The target was a DUF192 domain-containing protein from Psychroflexus.

Target sequence: MQKLKILVALNIIGALFSCQTDKNKETDLTQAFSFRKDTLLKFVKDMDTLPFTFEIELAKSDYQKETGLMHRKQMKTNRGMLFIYEDQRKRQTFYMKNTFIPLDLIYLNSELEIVDFNLDTKPLSEDYISSEIPSMFVLELNAGQVNQLTIKKGDQVVLK

Starting minibinder sequence: MTAEELIAAAREEARRRGVPRQIEEDFLEFLARQLARVPEETDLAVTLKYFGQMLEDVRERMQ

Predicted complex (target, then binder):
Amino acid sequence: MQKLKILVALNIIGALFSCQTDKNKETDLTQAFSFRKDTLLKFVKDMDTLPFTFEIELAKSDYQKETGLMHRKQMKTNRGMLFIYEDQRKRQTFYMKNTFIPLDLIYLNSELEIVDFNLDTKPLSEDYISSEIPSMFVLELNAGQVNQLTIKKGDQVVLK
Amino acid sequence: MTAEELIAAAREEARRRGVPRQIEEDFLEFLARQLARVPEETDLAVTLKYFGQMLEDVRERMQ
């Protein structure tokens, strides 16, 4: 029974994964943690769309959200990650485990309006980072972007 | 199956498929945490779900 269930599980997993042959395992980590452009994002301040465009990687699945920007060595200044949740709740379990890039965390409600921030997070810290304001999205940018762009609570984002 | 047996099976399958070692280690730690939170009878279904999520993410990046 256990061995048969394991064999069935292996067959199902095998059907889900199309393996690419890799000639150099040491370069796999660079490719495996490369940025993926899933969408574009712009900020809206006082009804005006700002001219800057961010390339955004999406974290939708539980696995993607757990991984986040872990192991990334750097991120271009016009890039970020958007965490997408299915409910508007307090976000209380973010941390910087295995995360080398200092980040600004921007919390968004279901209408893509900015409701809270946690700025300049400490690399590699396993302390939880939280917001007491319910949110449905969390946007991670390089630390300093919120101040440089003068982004404030009440500003919005639009996805393209 | 015990959580230990499932984690061992997931490790073997990740290695057989050439999943990068750092991704394997992160995933197995994540899987162990999830299995500790769920009823034992759901362990297989939870393992398949998250292993599939990990493989899909790897596939999207390794193209």
């Amino acid at each position: 029974m256990q061995k048969l269930k394991i064999l069935v599980a292996l067959n199902i997993i095998g059907a889900l994964f199309s393996c690419q042959t890799d000639k150099n395992k040491e370069t796999d980590l660079t490719q495996a943690f490369s940025f993926r452009k899933d969408t574009l994002l712009k900020f809206v301040k006082d009804m005006d769309t700002l001219p800057f465009t961010f390339e955004i990687e999406l974290a939708k699945s539980d696995y993607q959200k757990e991984t986040g920007l872990m192991h990334r060595k750097q991120m271009k200044t016009n890039r970020g990650m958007l965490f997408i949740y299915e409910d508007q709740r307090k976000r209380q379990t973010f941390y910087m485990k295995n995360t080398f890039i200092p980040l600004d965390l921007i919390y968004l409600n279901s209408e893509l309006e900015i409701v809270d921030f946690n700025l300049d997070t400490k690399p590699l810290s396993e302390d939880y980072i939280s917001s007491e304001i319910p949110s449905m999205f969390v946007l991670e940018l390089n630390a300093g972007q919120v101040n440089q762009l003068t982004i404030k609570k009440g500003d919005q984002v639009v996805l393209k | 199956m015990t959580a230990e047996e499932l984690i061992a099976a997931a490790r073997e399958e990740a290695r057989r498929r050439g999943v990068p070692r750092q991704i394997e280690e992160d995933f197995l730690e994540f899987l162990a945490r999830q299995l500790a939170r769920v009823p034992e009878e759901t362990d297989l279904a939870v393992t398949l779900k998250y292993f599939g999520q990990m493989l899909e993410d790897v596939r999207e990046r390794m193209q």

All structures and effects on binding described here were computed, and none has been tested by experiment.

## Round 1: position 61

Changing the binder's arginine 61 to serine greatly lowered its predicted affinity. From the third helix, Arg61 had touched the target's Ala32, hydrogen-bonded to the backbone of Ser34 and formed a salt bridge with Glu57, despite the nearby positive charges of Arg36 and Arg72. The variant could not be placed reliably on the target, probably because serine lacked the reach and charge to maintain those links.

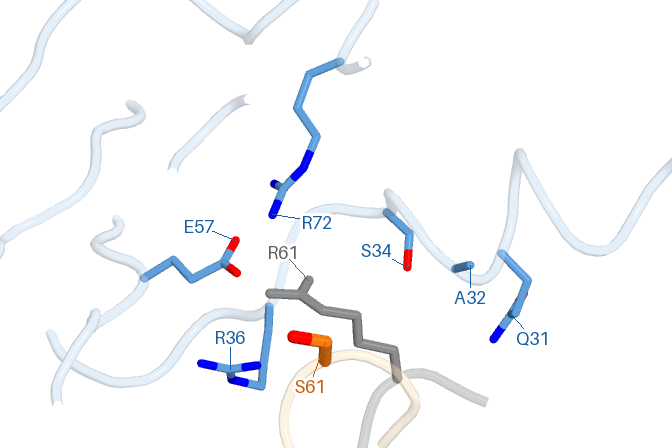
Arginine 61 to serine, overlaid on the earlier pose near the target's Ser34, Arg36 and Glu57, with the old side chain in gray, the new one in orange and target residues in blue. Here and below, any dashes link polar atoms that lie close in one sampled model; the text follows the consensus of the predictions, so the two can differ.

## Round 2: position 13

Glutamate 13 to methionine was compared with the current lead, and the predicted advantage lay heavily with the lead. Glu13, in the binder's first helix, had rested against the target's Leu10. Methionine might have seemed a natural partner for leucine, yet the variant had no well-defined binding position. That contact did not explain the loss.

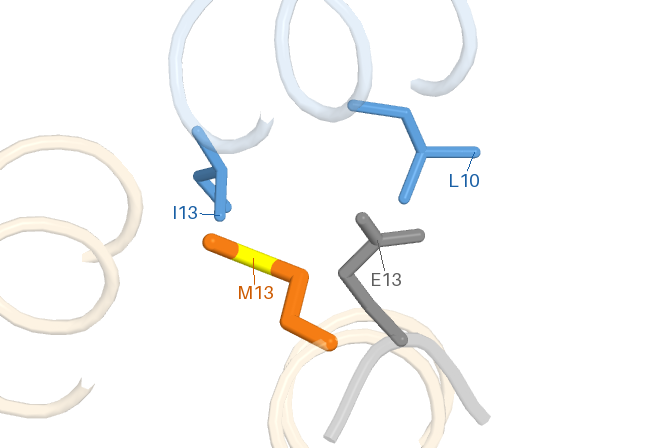
Glutamate 13 to methionine, overlaid on the earlier pose beside the target's Leu10 and Ile13.

## Round 3: position 57

In the models, aspartate 57 to asparagine appeared to compromise binding severely. The binder's Asp57, in the third helix, had formed a salt bridge with the target's Arg36, a hydrogen bond with Gln64 and a packing contact with Tyr63. Asparagine kept nearly the same shape but removed the charge. The uncertain docking that followed suggested that the pairing with Arg36 mattered.

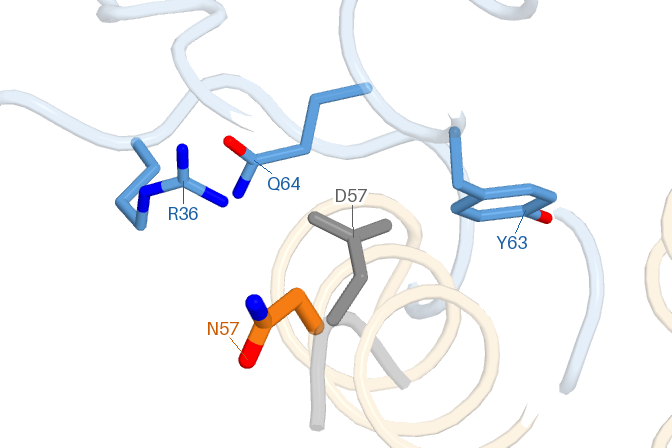
Aspartate 57 to asparagine, overlaid on the earlier pose with the target's Arg36, Tyr63 and Gln64.

## Round 4: position 29

With glutamate 29 changed to threonine, predicted binding deteriorated. Glu29 had extended from the binder's second helix to form a salt bridge with Lys97, on a target loop. Threonine, short and neutral, could not supply that interaction, which may be why the variant's placement became doubtful.

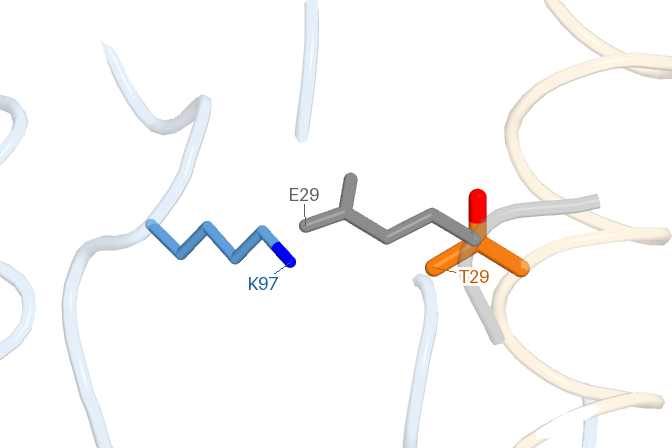
Glutamate 29 to threonine, shown with the target's Lys97.

## Round 5: position 55

The computed outcome of leucine 55 to alanine was an improvement in engagement of the target. Leu55, in the binder's third helix, had leaned on the target's Phe17, and the much smaller alanine still did so. Elsewhere, the binder's Asp26 ceased to pack against the target's His71. The leucine's bulk was apparently unnecessary, although the contacts gave no clear reason for the gain. This variant became the current lead.

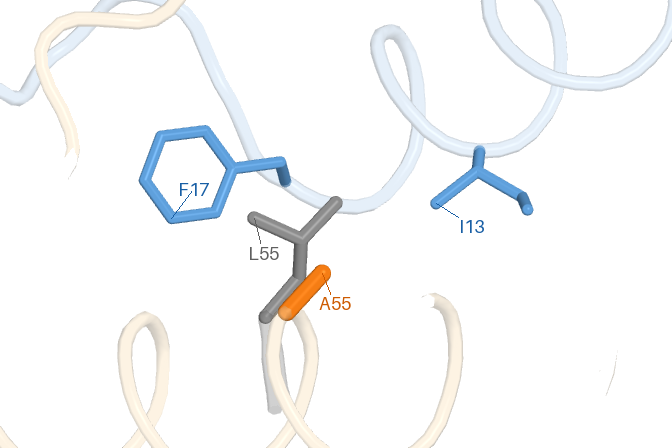
Leucine 55 to alanine beside the target's Ile13 and Phe17.

## Round 6: position 61

The predicted consequence of arginine 61 to tyrosine was greatly weakened binding. In the current lead, the binder's Arg61 made a backbone hydrogen bond to the target's Gln31, along with its links to the Ser34 backbone and Glu57. No dependable complex emerged with tyrosine. It was far larger than serine but likewise uncharged, so size and a hydroxyl group seemed unable to replace the salt bridge.

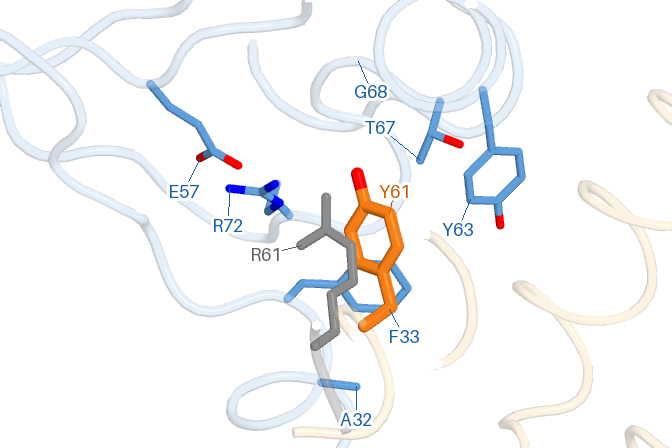
Arginine 61 to tyrosine among target residues including Phe33, Glu57, Tyr63 and Arg72.

## Round 7: position 29

Introducing the substitution glutamate 29 to arginine sharply lowered the binder's expected affinity. It put a positive charge where Glu29 had paired with the target's Lys97, and the modeled arrangement became unreliable. The penalty exceeded that for threonine, consistent with an attraction being both removed and replaced by repulsion.

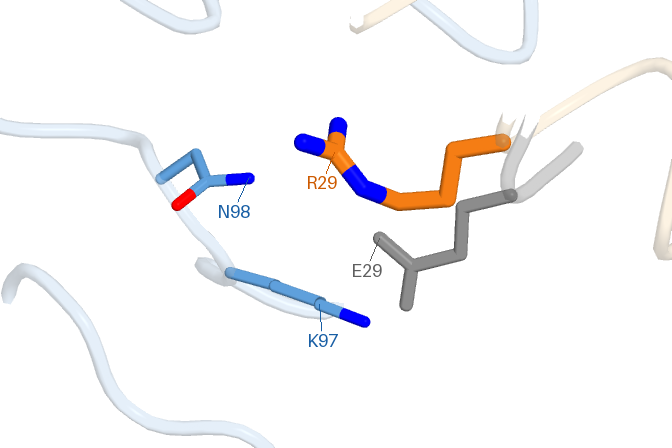
Glutamate 29 to arginine near the target's Lys97 and Asn98.

## Round 8: position 53

Between glutamine 53 to histidine and the current lead, predicted binding strongly favored the lead. Gln53, in the binder's third helix, had lain against the target's Ser61 and hydrogen-bonded to the backbone of Tyr63. The histidine variant found no convincing position on the target. A backbone partner offers little freedom of geometry, and a rigid ring may have been unable to meet it as the flexible glutamine had.

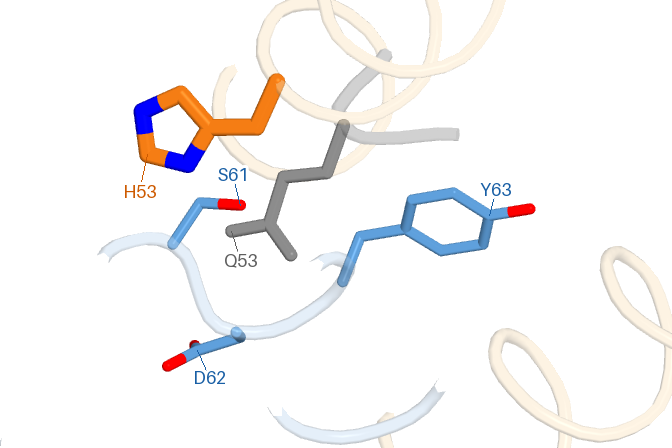
Glutamine 53 to histidine beside the target's Ser61, Asp62 and Tyr63.

## Round 9: position 1

Methionine 1 to leucine appeared roughly neutral in the binding predictions. At the binder's amino terminus, Met1 had touched the target's Ile6, whereas leucine settled against Lys5 and Ala9 on the same target helix. One small, largely nonpolar contact patch seemed to have been traded for another of similar value. The current lead kept its methionine.

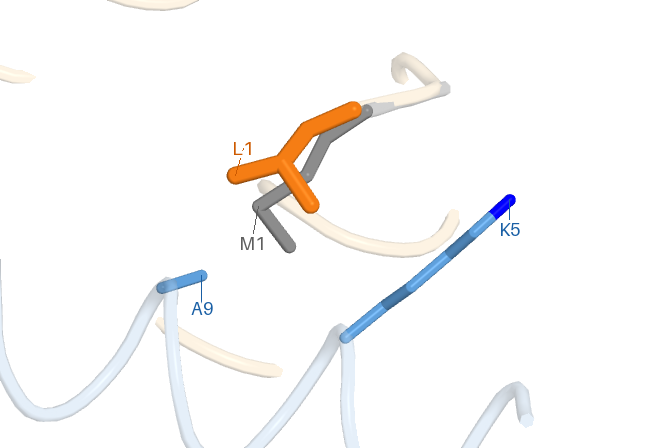
Methionine 1 to leucine near the target's Lys5 and Ala9, with the earlier binder overlaid on the new pose.

## Round 10: position 23

When isoleucine 23 was changed to valine, modeled binding improved. Both side chains, in the binder's second helix, packed against the target's Phe33, and in the variant the binder's Gln53 also came to rest on the target's Tyr63. Valine preserved the branched, hydrophobic character with one carbon fewer, perhaps letting the surfaces sit together more comfortably. Val23 joined Ala55 in the current lead.

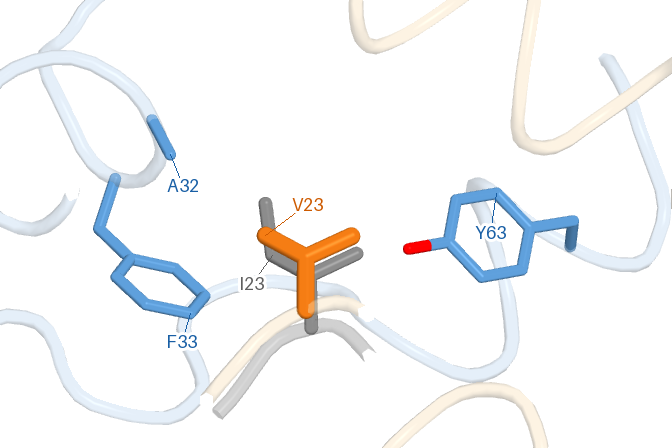
Isoleucine 23 to valine with the target's Ala32, Phe33 and Tyr63.

## Round 11: position 62

For methionine 62 to lysine, the computed outcome was a large loss of engagement. Near the end of the binder's third helix, Met62 had nestled among the target's Thr21, Asp28, Gln31 and Ala32. Lysine might have been expected to pair with Asp28, but no trustworthy complex was obtained. The site may have suited an uncharged chain better than an amino group that is costly to shield from water.

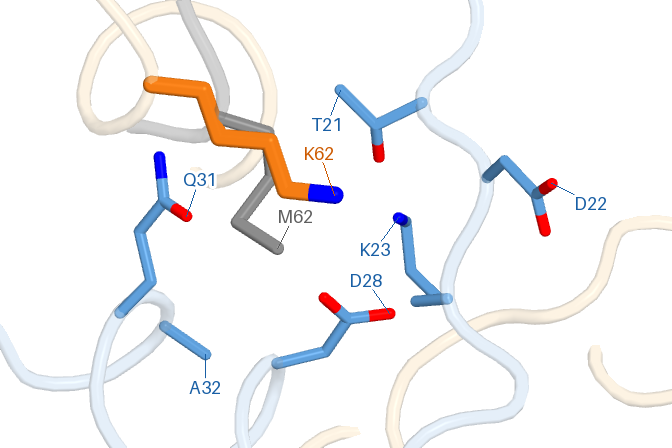
Methionine 62 to lysine, overlaid on the earlier pose near the target's Thr21, Asp28, Gln31 and Ala32.

## Round 12: position 1

Methionine 1 to phenylalanine resulted in much weaker predicted binding. In the current lead, the binder's Met1 lay against the target's Gln2 and Ile6, but phenylalanine only grazed Ile6. The binder also shifted, and its Leu48 lost contact with the target's Ala9. Since leucine had been tolerated, the difficulty probably came from the broad, rigid ring.

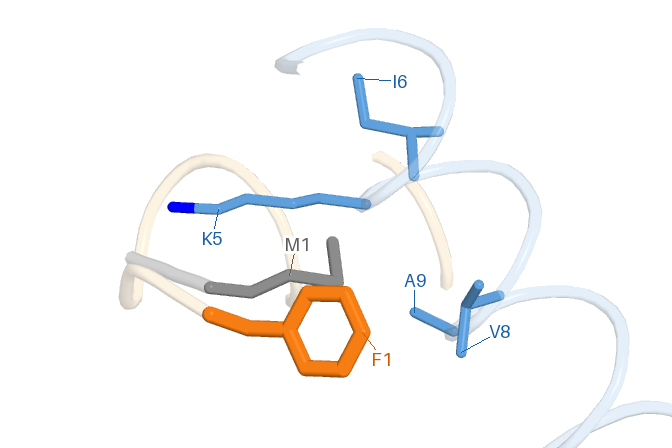
Methionine 1 to phenylalanine near the target's Lys5, Ile6 and Ala9, with the earlier binder overlaid on the new pose.

## Round 13: position 61

Replacing the binder's arginine 61 with leucine markedly lowered its predicted affinity, and left its position on the target unresolved. Leucine could in principle have imitated the arginine's packing on the target's Ala32, but not its bonds to the Ser34 backbone and Glu57. Small polar, aromatic and aliphatic replacements had now all fared poorly, pointing to the long reach and charged tip of arginine as the useful features.

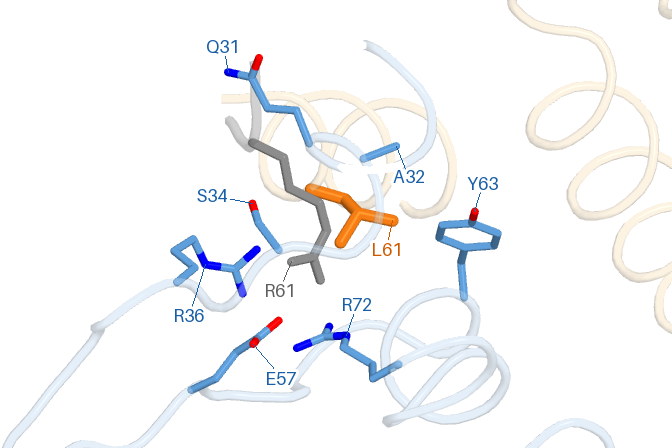
Arginine 61 to leucine, overlaid on the earlier pose near the target's Ala32, Ser34, Arg36 and Glu57.

## Round 14: position 27

Set against phenylalanine 27 to leucine, the current lead held a wide advantage in predicted binding. Phe27, in the binder's second helix, had packed against the target's Tyr63, a ring also contacted by binder residues Phe30, Met54 and Asp57. With leucine, the docking was uncertain. Hydrophobicity alone seemed insufficient here, perhaps because the flat aromatic face was needed to complete the enclosure of the tyrosine.

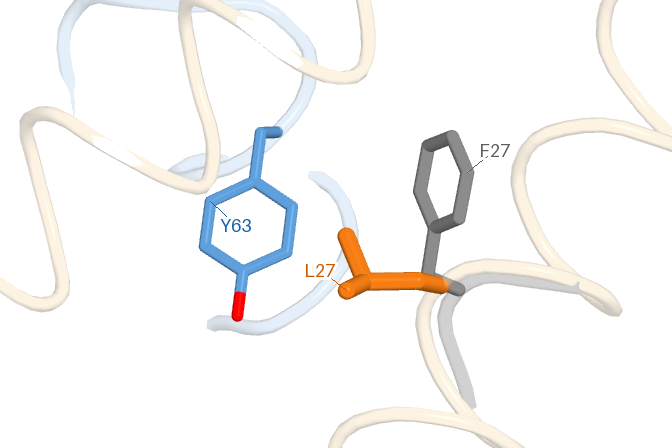
Phenylalanine 27 to leucine beside the target's Tyr63.

## Round 15: position 58

According to the calculations, valine 58 to arginine appeared to impair binding badly. Val58, in the binder's third helix, had made only glancing contact with the target's Thr21, so lost packing hardly accounted for the variant's lack of a reliable fit. A long, charged side chain may have crowded the interface or disturbed the binder's own helices.

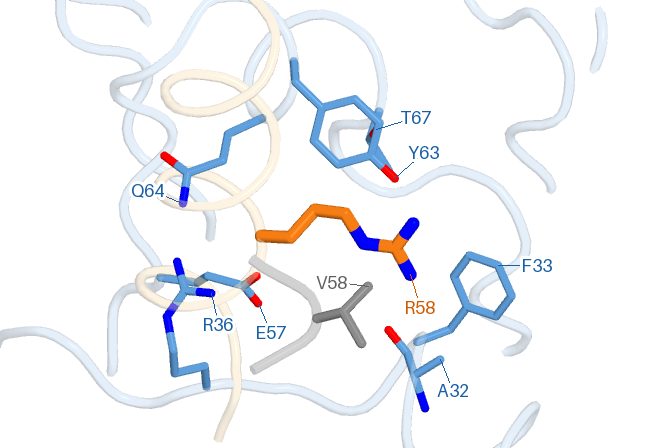
Valine 58 to arginine, overlaid on the earlier pose near the target's Phe33, Arg36, Glu57 and Tyr63.

## Round 16: position 26

With aspartate 26 changed to valine, expected binding deteriorated steeply. From the binder's second helix, Asp26 had both touched and hydrogen-bonded to His71, on a target loop. The valine variant could not be positioned with any certainty. Its side chain offered no hydrogen-bonding group, and its branching close to the backbone may also have suited the helix poorly.

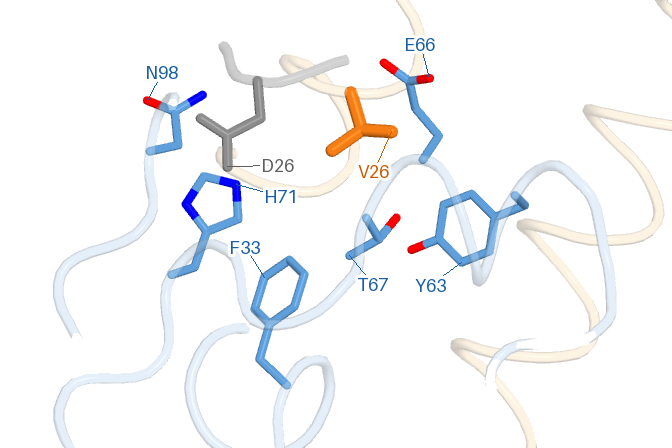
Aspartate 26 to valine among the target's Phe33, Tyr63, Thr67 and His71.

## Round 17: position 26

The predicted outcome of aspartate 26 to asparagine was a large improvement in engagement. The binder's Asn26 kept the aspartate's packing and hydrogen bond with the target's His71, while adding hydrogen bonds to Tyr63 and Thr67 and packing against Phe33. An amide can both donate and accept hydrogen bonds, and it is easier to bury than a carboxylate. Taken with the valine result, this suggested a site suited to a polar but neutral side chain.

Elsewhere, the binder's Val23 gained packing on the target's Ala32, and its Arg33 on Glu66, while its Gln53 and Met62 lost packing on the target's Tyr63 and Gln31, respectively. Asn26 was carried into the current lead.

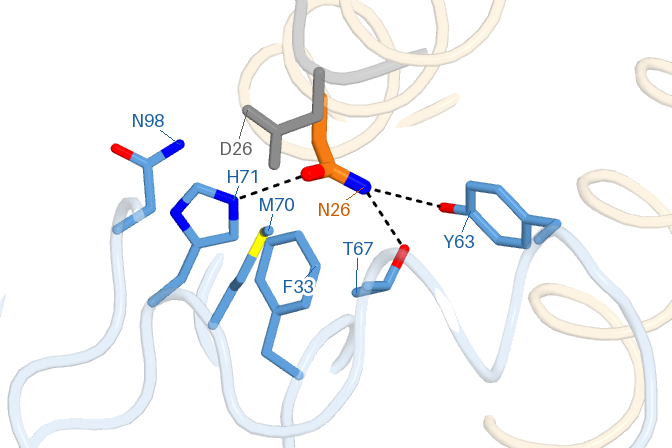
Aspartate 26 to asparagine among the target's Phe33, Tyr63, Thr67 and His71.

## Round 18: position 53

The computed consequence of glutamine 53 to glutamate was essentially preserved binding. Like the binder's Gln53, glutamate lay against the target's Ser61 and hydrogen-bonded to the backbone of Asp62 and Tyr63. Its negative charge sat close to that of Asp62, but the binder's Lys49 gained a salt bridge to the same residue, possibly offsetting the repulsion. Alongside the histidine result, this suggested that shape mattered more than charge here. The current lead kept its glutamine.

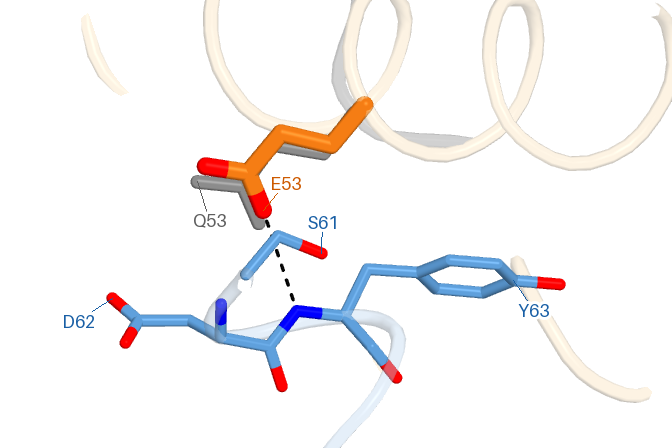
Glutamine 53 to glutamate beside the target's Ser61, Asp62 and Tyr63.

## What the predictions favored

The best design came from round 17 and combined leucine 55 to alanine, isoleucine 23 to valine and aspartate 26 to asparagine. It was predicted to bind far better than the starting design, with a confidently modeled interface.

Final sequence: MTAEELIAAAREEARRRGVPRQVEENFLEFLARQLARVPEETDLAVTLKYFGQMAEDVRERMQ

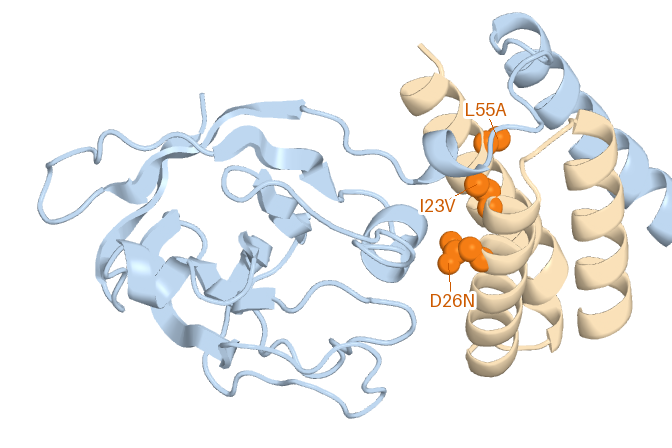
The whole final complex, with the target in pale blue, the binder in pale orange and the side chains that differ from the start as orange spheres.

The predictions favored a binder whose second and third helices closed around the target's Tyr63 and the neighboring Phe33 and His71. This called for an aromatic ring at binder position 27 and a neutral amide at 26, able to bond with the target's Tyr63, Thr67 and His71. At binder position 53, glutamine or glutamate could reach the target's backbone. Smaller nonpolar side chains were preferred at two binder positions, valine at 23 and alanine at 55.

Around this center, the models favored matched charges: the binder's Glu29 with the target's Lys97, its Asp57 with the target's Arg36, and its Arg61 with the target's Glu57. They argued against neutralizing any of these binder residues or reversing the charge at 29. They also disfavored methionine at binder position 13, valine at 26, leucine at 27, a ring at 1 or 53, and a long, positively charged side chain at 58 or 62.